# Reshaping a nanobody against a DC-UbP/UBTD2 domain protein

The target was a DC-UbP/UBTD2 N-terminal domain-containing protein from the green algal family Selenastraceae, and the sequence used may represent only one domain. Its site lay mostly on helices, where alanine, valine and leucine sat among charged residues.

Target sequence: MGCFQSKEEAAPGARPRGGKQEQEVAQIRKAVWKADQPLTAAELKRRRDEFWDTQPYYGGSKEIWDVLKAAVASEPALAKVLLEAAEVKVVRHDMSVSYDSRGFRYELPQFVLADPTNLLP

Starting nanobody sequence: EVQLQASGGGLVQAGGSLRLSCAASRSVSGIIVMGWYRQAPGKQRELVASIIPGDITYYPDSVKGRFAISRDNAENTVYLQMNSLKPEDTAVYYCNTKVSATEDFWGQGTQVTVSS

Co-folded model of the target and the binder:
């Protein structure tokens, strides 16, 4: 009876082709998460800086990591246009998983995607 | 504290050109994105050009092909070359430099007026 749940038929390979990327980017929404322990803005910044500084050493393109950093830090309209200009395909609404034009997978943790709900002032 | 000074605005005939400059009071480390925005009376501020490390640029369709953003790191300055100006480009232009999701710097506006 739960067969009418609107999942599984198109789960692999979305109907829309990759040419719909601008449509997916336009629907970006911020992640919502709560830190296990409240963080100050300074602590959060330090963790984000460490992430962005180290990821290019493990793979992907420095240029694409820079685009992702800019997109995450920007308003949705600017984020969409930066990603489109770099041919980055976002496959999750919160930008947590993206692919570049060479097919490399970029994964962004929640703490770089949005502030936690319990961020200390 | 970093301060941005935008300049180069003025009155110009339609079809003309202007070059805006945005000078930072000192070198800014950790720049994620720099951009130019504009705001006409009664309208919301809108992006007209952006540039990120590696000189990757973006322009909305309304100005693409007419506006060009560039930077000079030695002078801590970002430029906006505006060509083929139209009366619809009349606005106060602002520069912005973002160094994190929550920290950015805005310049004072410079008025651009395009007469028909």
């Amino acid at each position: 009876m739960g067969c009418f749940q609107s999942k599984e038929e198109a789960a692999p390979g979305a109907r829309p082709r990759g040419g719909k990327q601008e449509q997916e980017v336009a629907q970006i929404r911020k992640a919502v998460w709560k830190a296990d322990q409240p963080l100050t803005a300074a602590e959060l910044k330090r963790r984000r800086d460490e992430f962005w500084d180290t990821q290019p050493y493990y793979g992907g393109s420095k240029e694409i990591w820079d685009v992702l950093k800019a997109a995450v830090a920007s308003e949705p309209a600017l984020a969409k246009v930066l990603l489109e200009a770099a041919e980055v395909k976002v496959v999750r609404h919160d930008m947590s998983v993206s692919y570049d034009s060479r097919g490399f997978r970029y994964e962004l943790p929640q703490f770089v995607l949005a502030d936690p709900t319990n961020l200390l002032p | 504290e970093v301060q941005l000074q935008a300049s180069g605005g003025g009155l110009v005939q339609a079809g003309g050109s202007l070059r805006l400059s945005c000078a930072a009071s000192r070198s800014v480390s950790g720049i994620i994105v720099m951009g130019w925005y504009r705001q006409a009376p009664g309208k919301q501020r809108e992006l007209v050009a952006s540039i990120i490390p590696g000189d990757i640029t973006y322009y909305p369709d309304s100005v693409k092909g007419r506006f060009a953003i560039s930077r000079d790191n030695a002078e801590n300055t970002v430029y906006l070359q505006m060509n083929s100006l139209k009366p619809e480009d009349t606005a106060v232009y602002y520069c912005n430099t973002k160094v994190s999701a929550t920290e950015d710097f805005w310049g004072q506006g410079t008025q651009v007026t395009v007469s028909s």

In each trial, a script made one or two replacements in the incumbent, the best design up to that point, and the variant was compared with it. All structures and binding effects here were computed, and experiments would be needed to confirm them.

## 1. Ser100→Glu

Ser100→Glu, in the nanobody's CDR3 loop, was predicted to diminish binding. The serine had only grazed target Ala73, and the variant could not be placed reliably on the target, so the contacts left the loss unexplained. The starting design remained the incumbent.

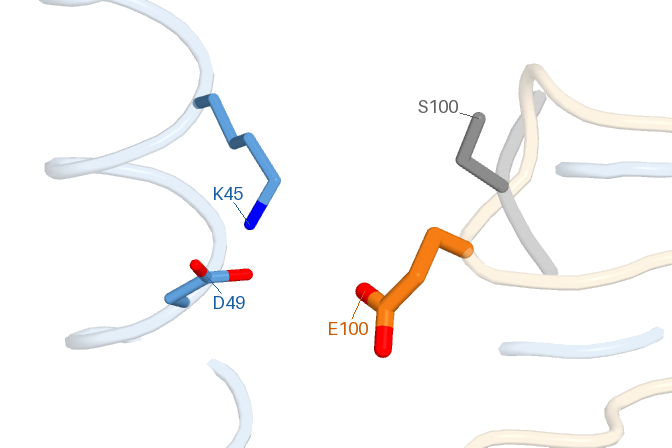
Ser100→Glu beside target Lys45 and Asp49, with the old side chain in gray, the new one in orange and target residues in blue. Here and below, any dashes link polar atoms that lie close in one sampled model; the text follows the consensus of the predictions, so the two can differ.

## 2. Ile32→Gly

Ile32→Gly in CDR1 brought a large predicted loss and was discarded. The isoleucine had rested against target Lys69, Ala70 and Ala73. Glycine has no side chain and loosens the backbone, so it probably removed a nonpolar anchor; no dependable model of the complex emerged.

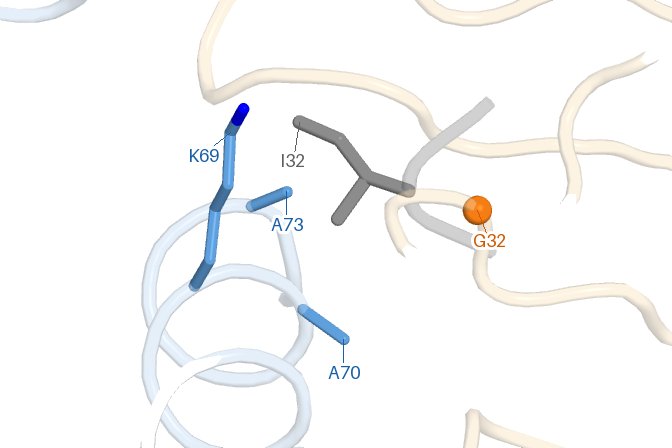
Ile32→Gly with target Lys69, Ala70 and Ala73.

## 3. Ile32→Ser and Ser100→Met

Together, Ile32→Ser and Ser100→Met were expected to hurt badly, and neither was kept. A small polar group replaced the isoleucine that had covered target Lys69, Ala70 and Ala73, while a long methionine replaced the serine skimming Ala73. Lost nonpolar packing was a plausible cause, but the variant's placement was uncertain and the two effects were inseparable.

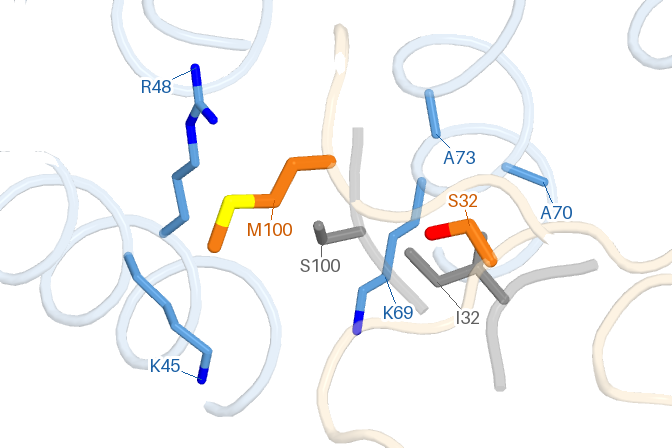
Ile32→Ser and Ser100→Met with target Lys45, Arg48, Lys69, Ala70 and Ala73.

## 4. Tyr58→Phe and Lys98→Tyr

Pairing Tyr58→Phe in CDR2 with Lys98→Tyr in CDR3 was predicted to be damaging, so the incumbent stayed. Nanobody Tyr58 had leaned on target Val81, and Lys98 on target Ala73. One replacement removed a hydroxyl and the other traded a flexible, charged chain for a ring. Without a trustworthy bound structure, the cause remained open.

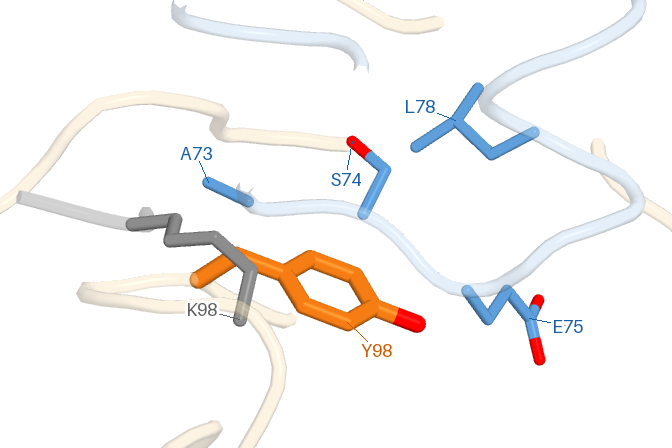
Lys98→Tyr with target Ala73, Ser74, Glu75 and Leu78.

## 5. Val33→Ile and Met34→Asn

Val33→Ile and Met34→Asn, neighbors in CDR1, were predicted to boost binding, and both were carried forward. The valine had brushed target Ser74 and Leu78, and the longer isoleucine also just reached Leu82. Nanobody position 34 made no lasting target contact before or after. Better filling of the interface or a change in loop support might have contributed, but such light contacts offered little explanation.

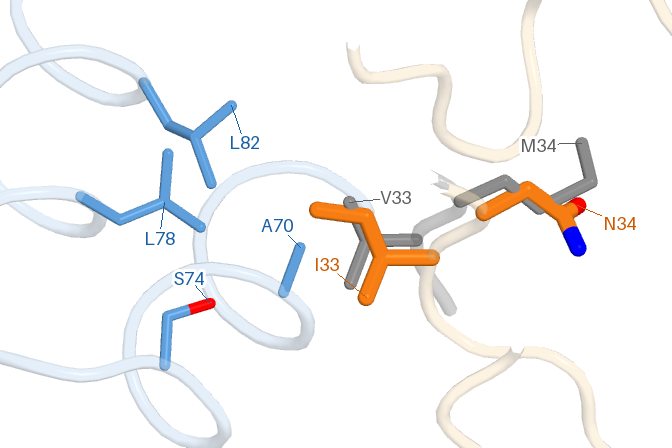
Val33→Ile and Met34→Asn with target Ala70, Ser74, Leu78 and Leu82.

## 6. Ile52→Tyr and Ile56→Arg

In CDR2, Ile52→Tyr with Ile56→Arg produced a steep predicted loss and was dropped. Nanobody Ile52 had sat against target Val67 and Ala70, and Ile56 against target Glu63. Both new side chains were bigger and more polar, perhaps a poor match for this largely nonpolar surface, though no reliable complex was available to show it.

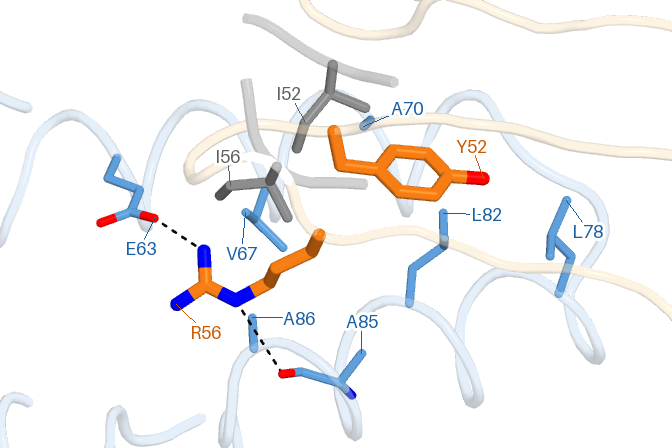
Ile52→Tyr and Ile56→Arg with target Glu63, Val67, Ala70, Leu78, Leu82, Ala85 and Ala86.

## 7. Ile56→Arg and Ser100→Leu

Ile56→Arg, this time with Ser100→Leu, was predicted to be severely damaging, leaving the incumbent in place. The isoleucine had contacted target Glu63, while the serine had scarcely met target Ala73. Arginine near a glutamate might seem attractive, yet the variant found no convincing placement. Both pairs containing Arg56 fared poorly, which cast suspicion on it without isolating its effect.

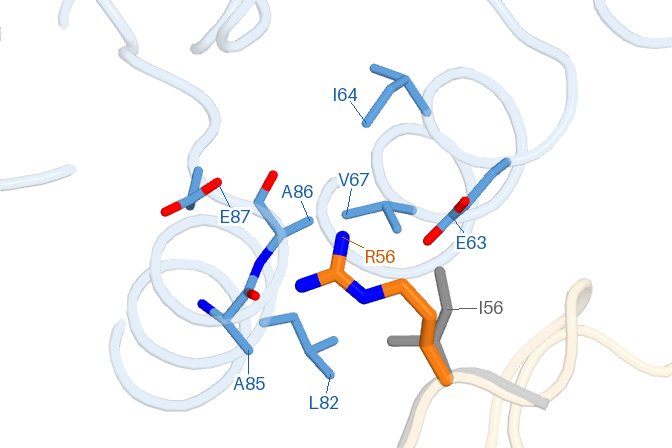
Ile56→Arg, with the variant laid onto the earlier design's pose, near target Glu63, Ile64, Val67, Leu82, Ala85, Ala86 and Glu87.

## 8. Lys98→Arg and Ala101→Val

The CDR3 replacements Lys98→Arg and Ala101→Val were predicted to be tolerated, with binding essentially unchanged. Both positions lay against target Ala73 before and after, and the arginine added a hydrogen bond to its backbone. That extra bond came with no net advantage for the pair, which was not adopted.

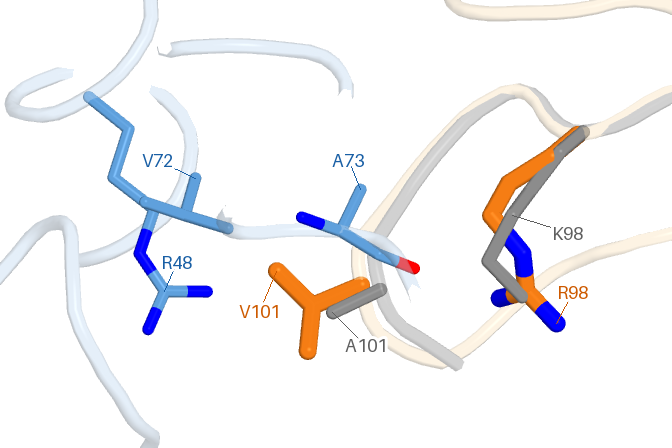
Lys98→Arg and Ala101→Val with target Arg48, Val72 and Ala73.

## 9. Gly54→Leu and Lys98→Arg

Combining Gly54→Leu in CDR2 with Lys98→Arg gave a large predicted gain and a new incumbent. Where glycine had made no consistent contact, leucine settled against target Glu63 and Val67. The arginine only skimmed target Ala73, which the lysine had met more fully.

The nanobody also shifted. Its Ile52 reached target Leu82 and its Ile56 reached target Ala85 and Ala86, while its Ile32 left target Ala73 and its Tyr58 left target Val81. Broader nonpolar burial by CDR2 was a likely explanation, although neither replacement was tested alone.

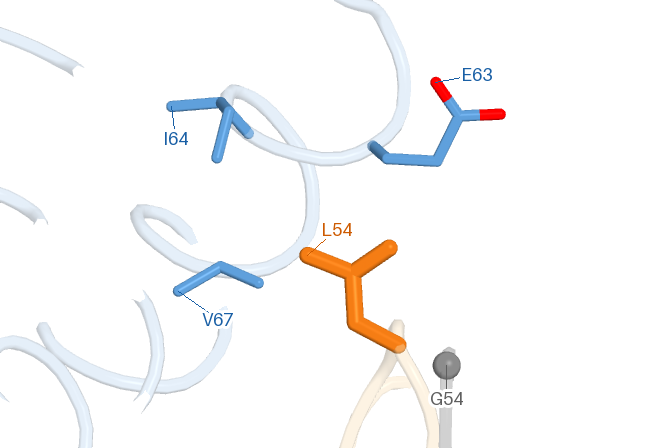
Gly54→Leu, with the old nanobody laid onto the new pose, beside target Glu63, Ile64 and Val67.

## 10. Ala101→Glu

Ala101→Glu was predicted to diminish binding sharply, so alanine stayed. The glutamate preserved the contact with target Ala73 and formed a salt bridge with target Arg48, but it also approached the negatively charged target Asp115. Repulsion, along with the cost of stripping water from a charge, may have outweighed the bridge.

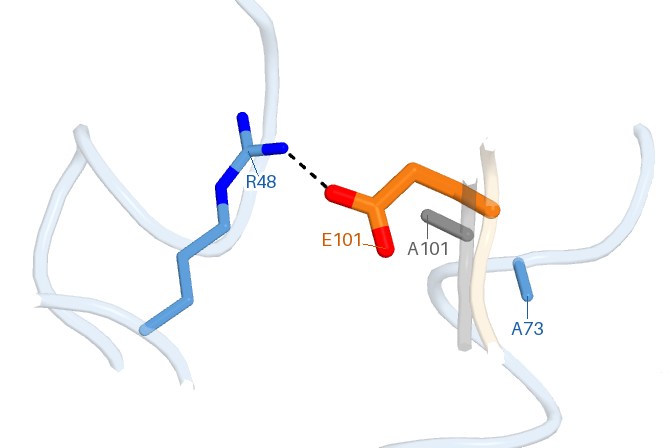
Ala101→Glu with target Arg48 and Ala73.

## 11. Tyr58→Ile and Ser100→Ile

Tyr58→Ile plus Ser100→Ile was expected to hurt greatly and was set aside. In the incumbent, the tyrosine lay against target Leu78, and the serine lightly touched target Lys69 and Ala73. Losing the ring or crowding CDR3 with a branched side chain could have mattered, but the complex was too uncertain to tell.

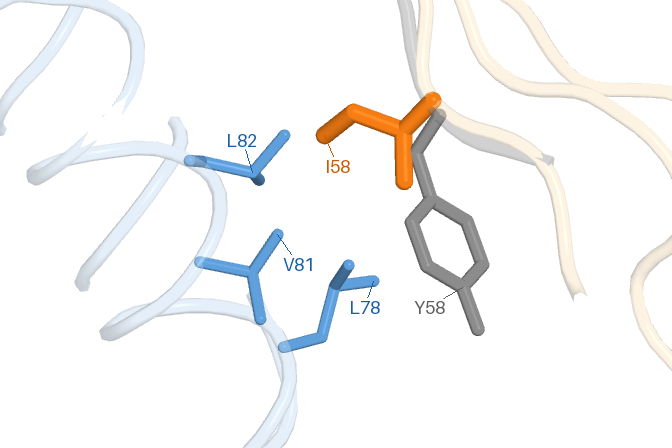
Tyr58→Ile, with the variant laid onto the earlier design's pose, near target Leu78, Val81 and Leu82.

## 12. Ile32→Lys

With Ile32→Lys came a heavy predicted loss, and the incumbent held. The isoleucine had nestled against target Lys69 and Ala70, whereas the lysine made no persistent contact. The nanobody shifted, and its Ile56 lost target Ala85. As with glycine, a missing nonpolar anchor seemed responsible, possibly compounded here by repulsion from target Lys69.

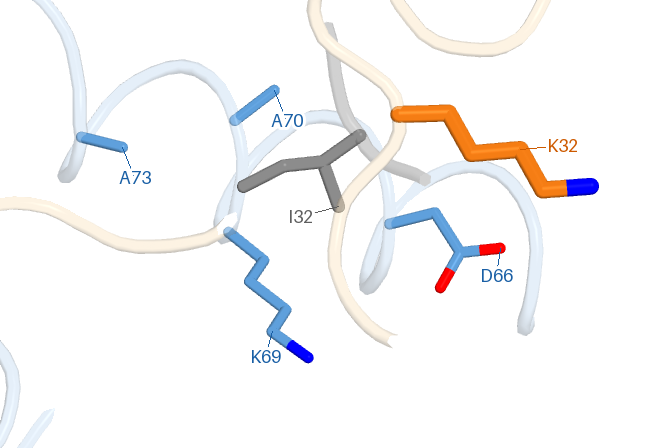
Ile32→Lys with target Asp66, Lys69, Ala70 and Ala73.

## 13. Ile52→Val and Arg98→Leu

Ile52→Val and Arg98→Leu were jointly predicted to be highly damaging and went no further. The isoleucine had spanned target Val67, Ala70 and Leu82, while the arginine made glancing contact with target Ala73. Valine may have been too short, or leucine may have unsettled CDR3; no credible bound arrangement emerged to distinguish these possibilities.

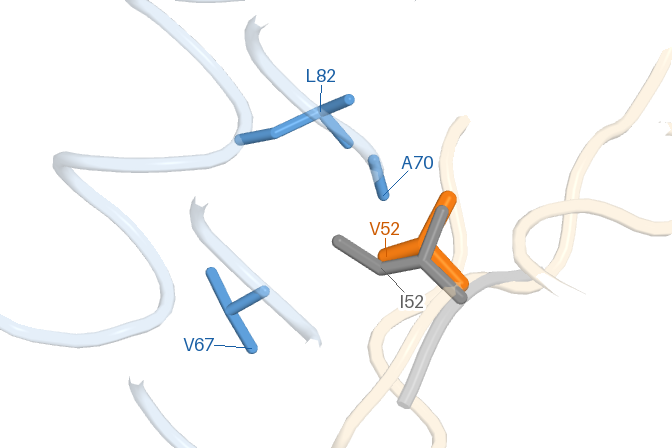
Ile52→Val, with the variant laid onto the earlier design's pose, near target Val67, Ala70 and Leu82.

## 14. Ile32→Val and Leu54→Ile

Ile32→Val with Leu54→Ile was predicted to diminish binding greatly, and both were rejected. Each kept its predecessor's target partners: Lys69 and Ala70 for Val32, Glu63 and Val67 for Ile54. Elsewhere, nanobody Ile33 and Pro53 lost target Ala70 and Asp66, respectively, while nanobody Leu47 and Tyr58 gained target Leu78 and Val81. Exact side-chain shape apparently mattered, though these exchanges did not readily explain so large an effect.

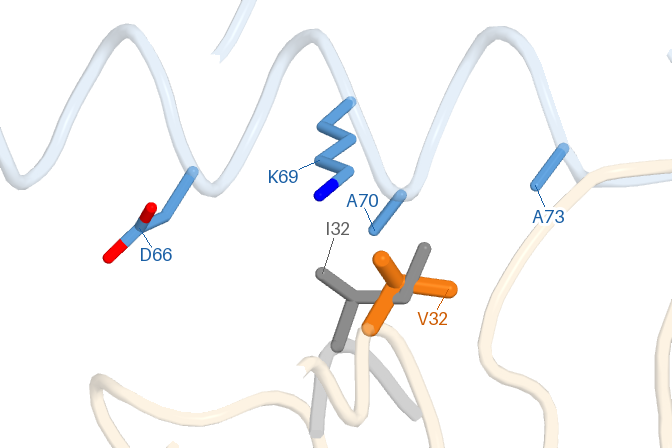
Ile32→Val with target Asp66, Lys69, Ala70 and Ala73.

## 15. Ile52→Phe

Ile52→Phe was predicted to be advantageous and joined the incumbent. The isoleucine had contacted target Val67, Ala70 and Leu82; the ring lay against Leu78 and Leu82. Nanobody Pro53 took over target Val67 and Ala70, and nanobody Ile56 gained target Leu82, suggesting that the loop covered this nonpolar patch more completely. The similar tyrosine in trial 6 had accompanied a predicted loss, but it carried a hydroxyl, came with Arg56 and entered an earlier design.

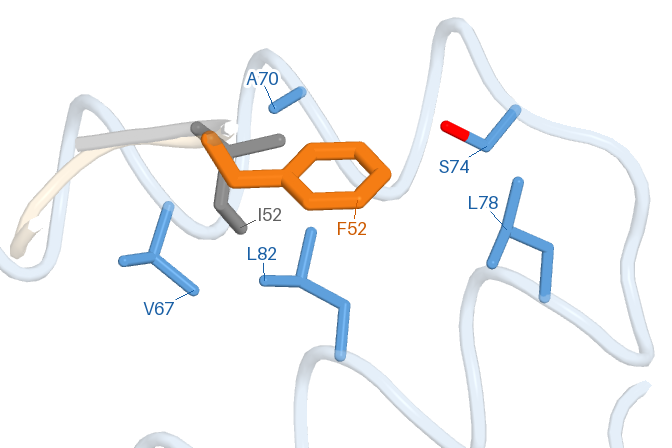
Ile52→Phe with target Val67, Ala70, Ser74, Leu78 and Leu82.

## 16. Pro53→Arg and Tyr58→Asn

Pro53→Arg alongside Tyr58→Asn was expected to hurt severely, so the incumbent stood. The proline had fitted against target Asp66, Val67 and Ala70, but arginine found no stable partner. The nanobody sat differently: where its tyrosine had met target Leu78, asparagine contacted target Ala86 and hydrogen-bonded to Glu87. Exchanging both rings for flexible polar side chains probably disrupted the fit of CDR2.

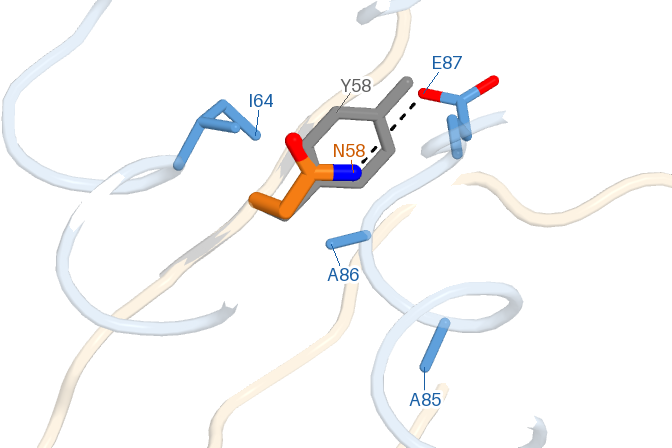
Tyr58→Asn, with the old nanobody laid onto the new pose, near target Ile64, Ala85, Ala86 and Glu87.

## The final design

The best design came from trial 15 and carried Val33→Ile, Met34→Asn, Ile52→Phe, Gly54→Leu and Lys98→Arg. It showed a large predicted gain over the start, and its interface was modelled with confidence.

Final nanobody sequence: EVQLQASGGGLVQAGGSLRLSCAASRSVSGIIINGWYRQAPGKQRELVASIFPLDITYYPDSVKGRFAISRDNAENTVYLQMNSLKPEDTAVYYCNTRVSATEDFWGQGTQVTVSS

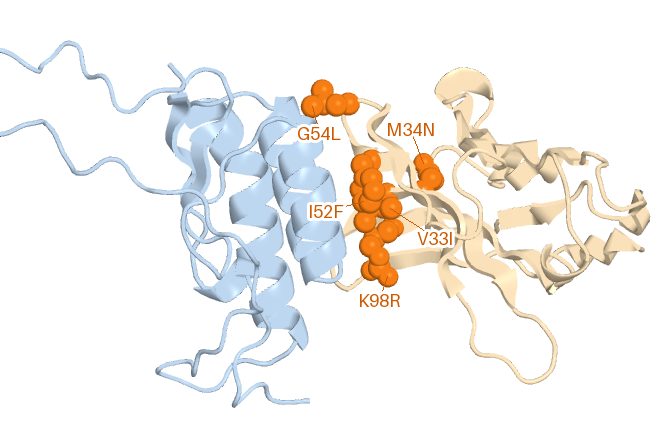
The whole final complex, with the target in pale blue, the nanobody in pale orange and side chains that differ from the start as orange spheres.

## What this target wants from a binder

The predictions favored a closely fitted, nonpolar surface centered on CDR2. Aromatic Phe52 covered target Leu78 and Leu82, with Tyr58 also meeting Leu78. Compact Pro53 sat on target Asp66, Val67 and Ala70. Aliphatic Leu54 reached target Glu63 and Val67, and Ile56 covered target Leu82, Ala85 and Ala86.

In CDR1, the predictions favored isoleucine at position 32, against target Lys69 and Ala70, with Ile33 beside it. CDR3 supplied a backbone hydrogen bond from Val99 to target Lys69 and a small, uncharged Ala101 against target Ala73. Nanobody Asn34 and Arg98 were retained, but their individual value was unresolved.

The clearest things to avoid were glycine or lysine at nanobody position 32 and glutamate at 100 or 101. Paired replacements also argued, less directly, against arginine at 53 or 56, losing the ring at 58, and trimming or rebranching the aliphatic contacts. Overall, predicted gains accompanied fuller nonpolar coverage of the target's helices, while an added hydrogen bond or salt bridge was no guarantee of improvement.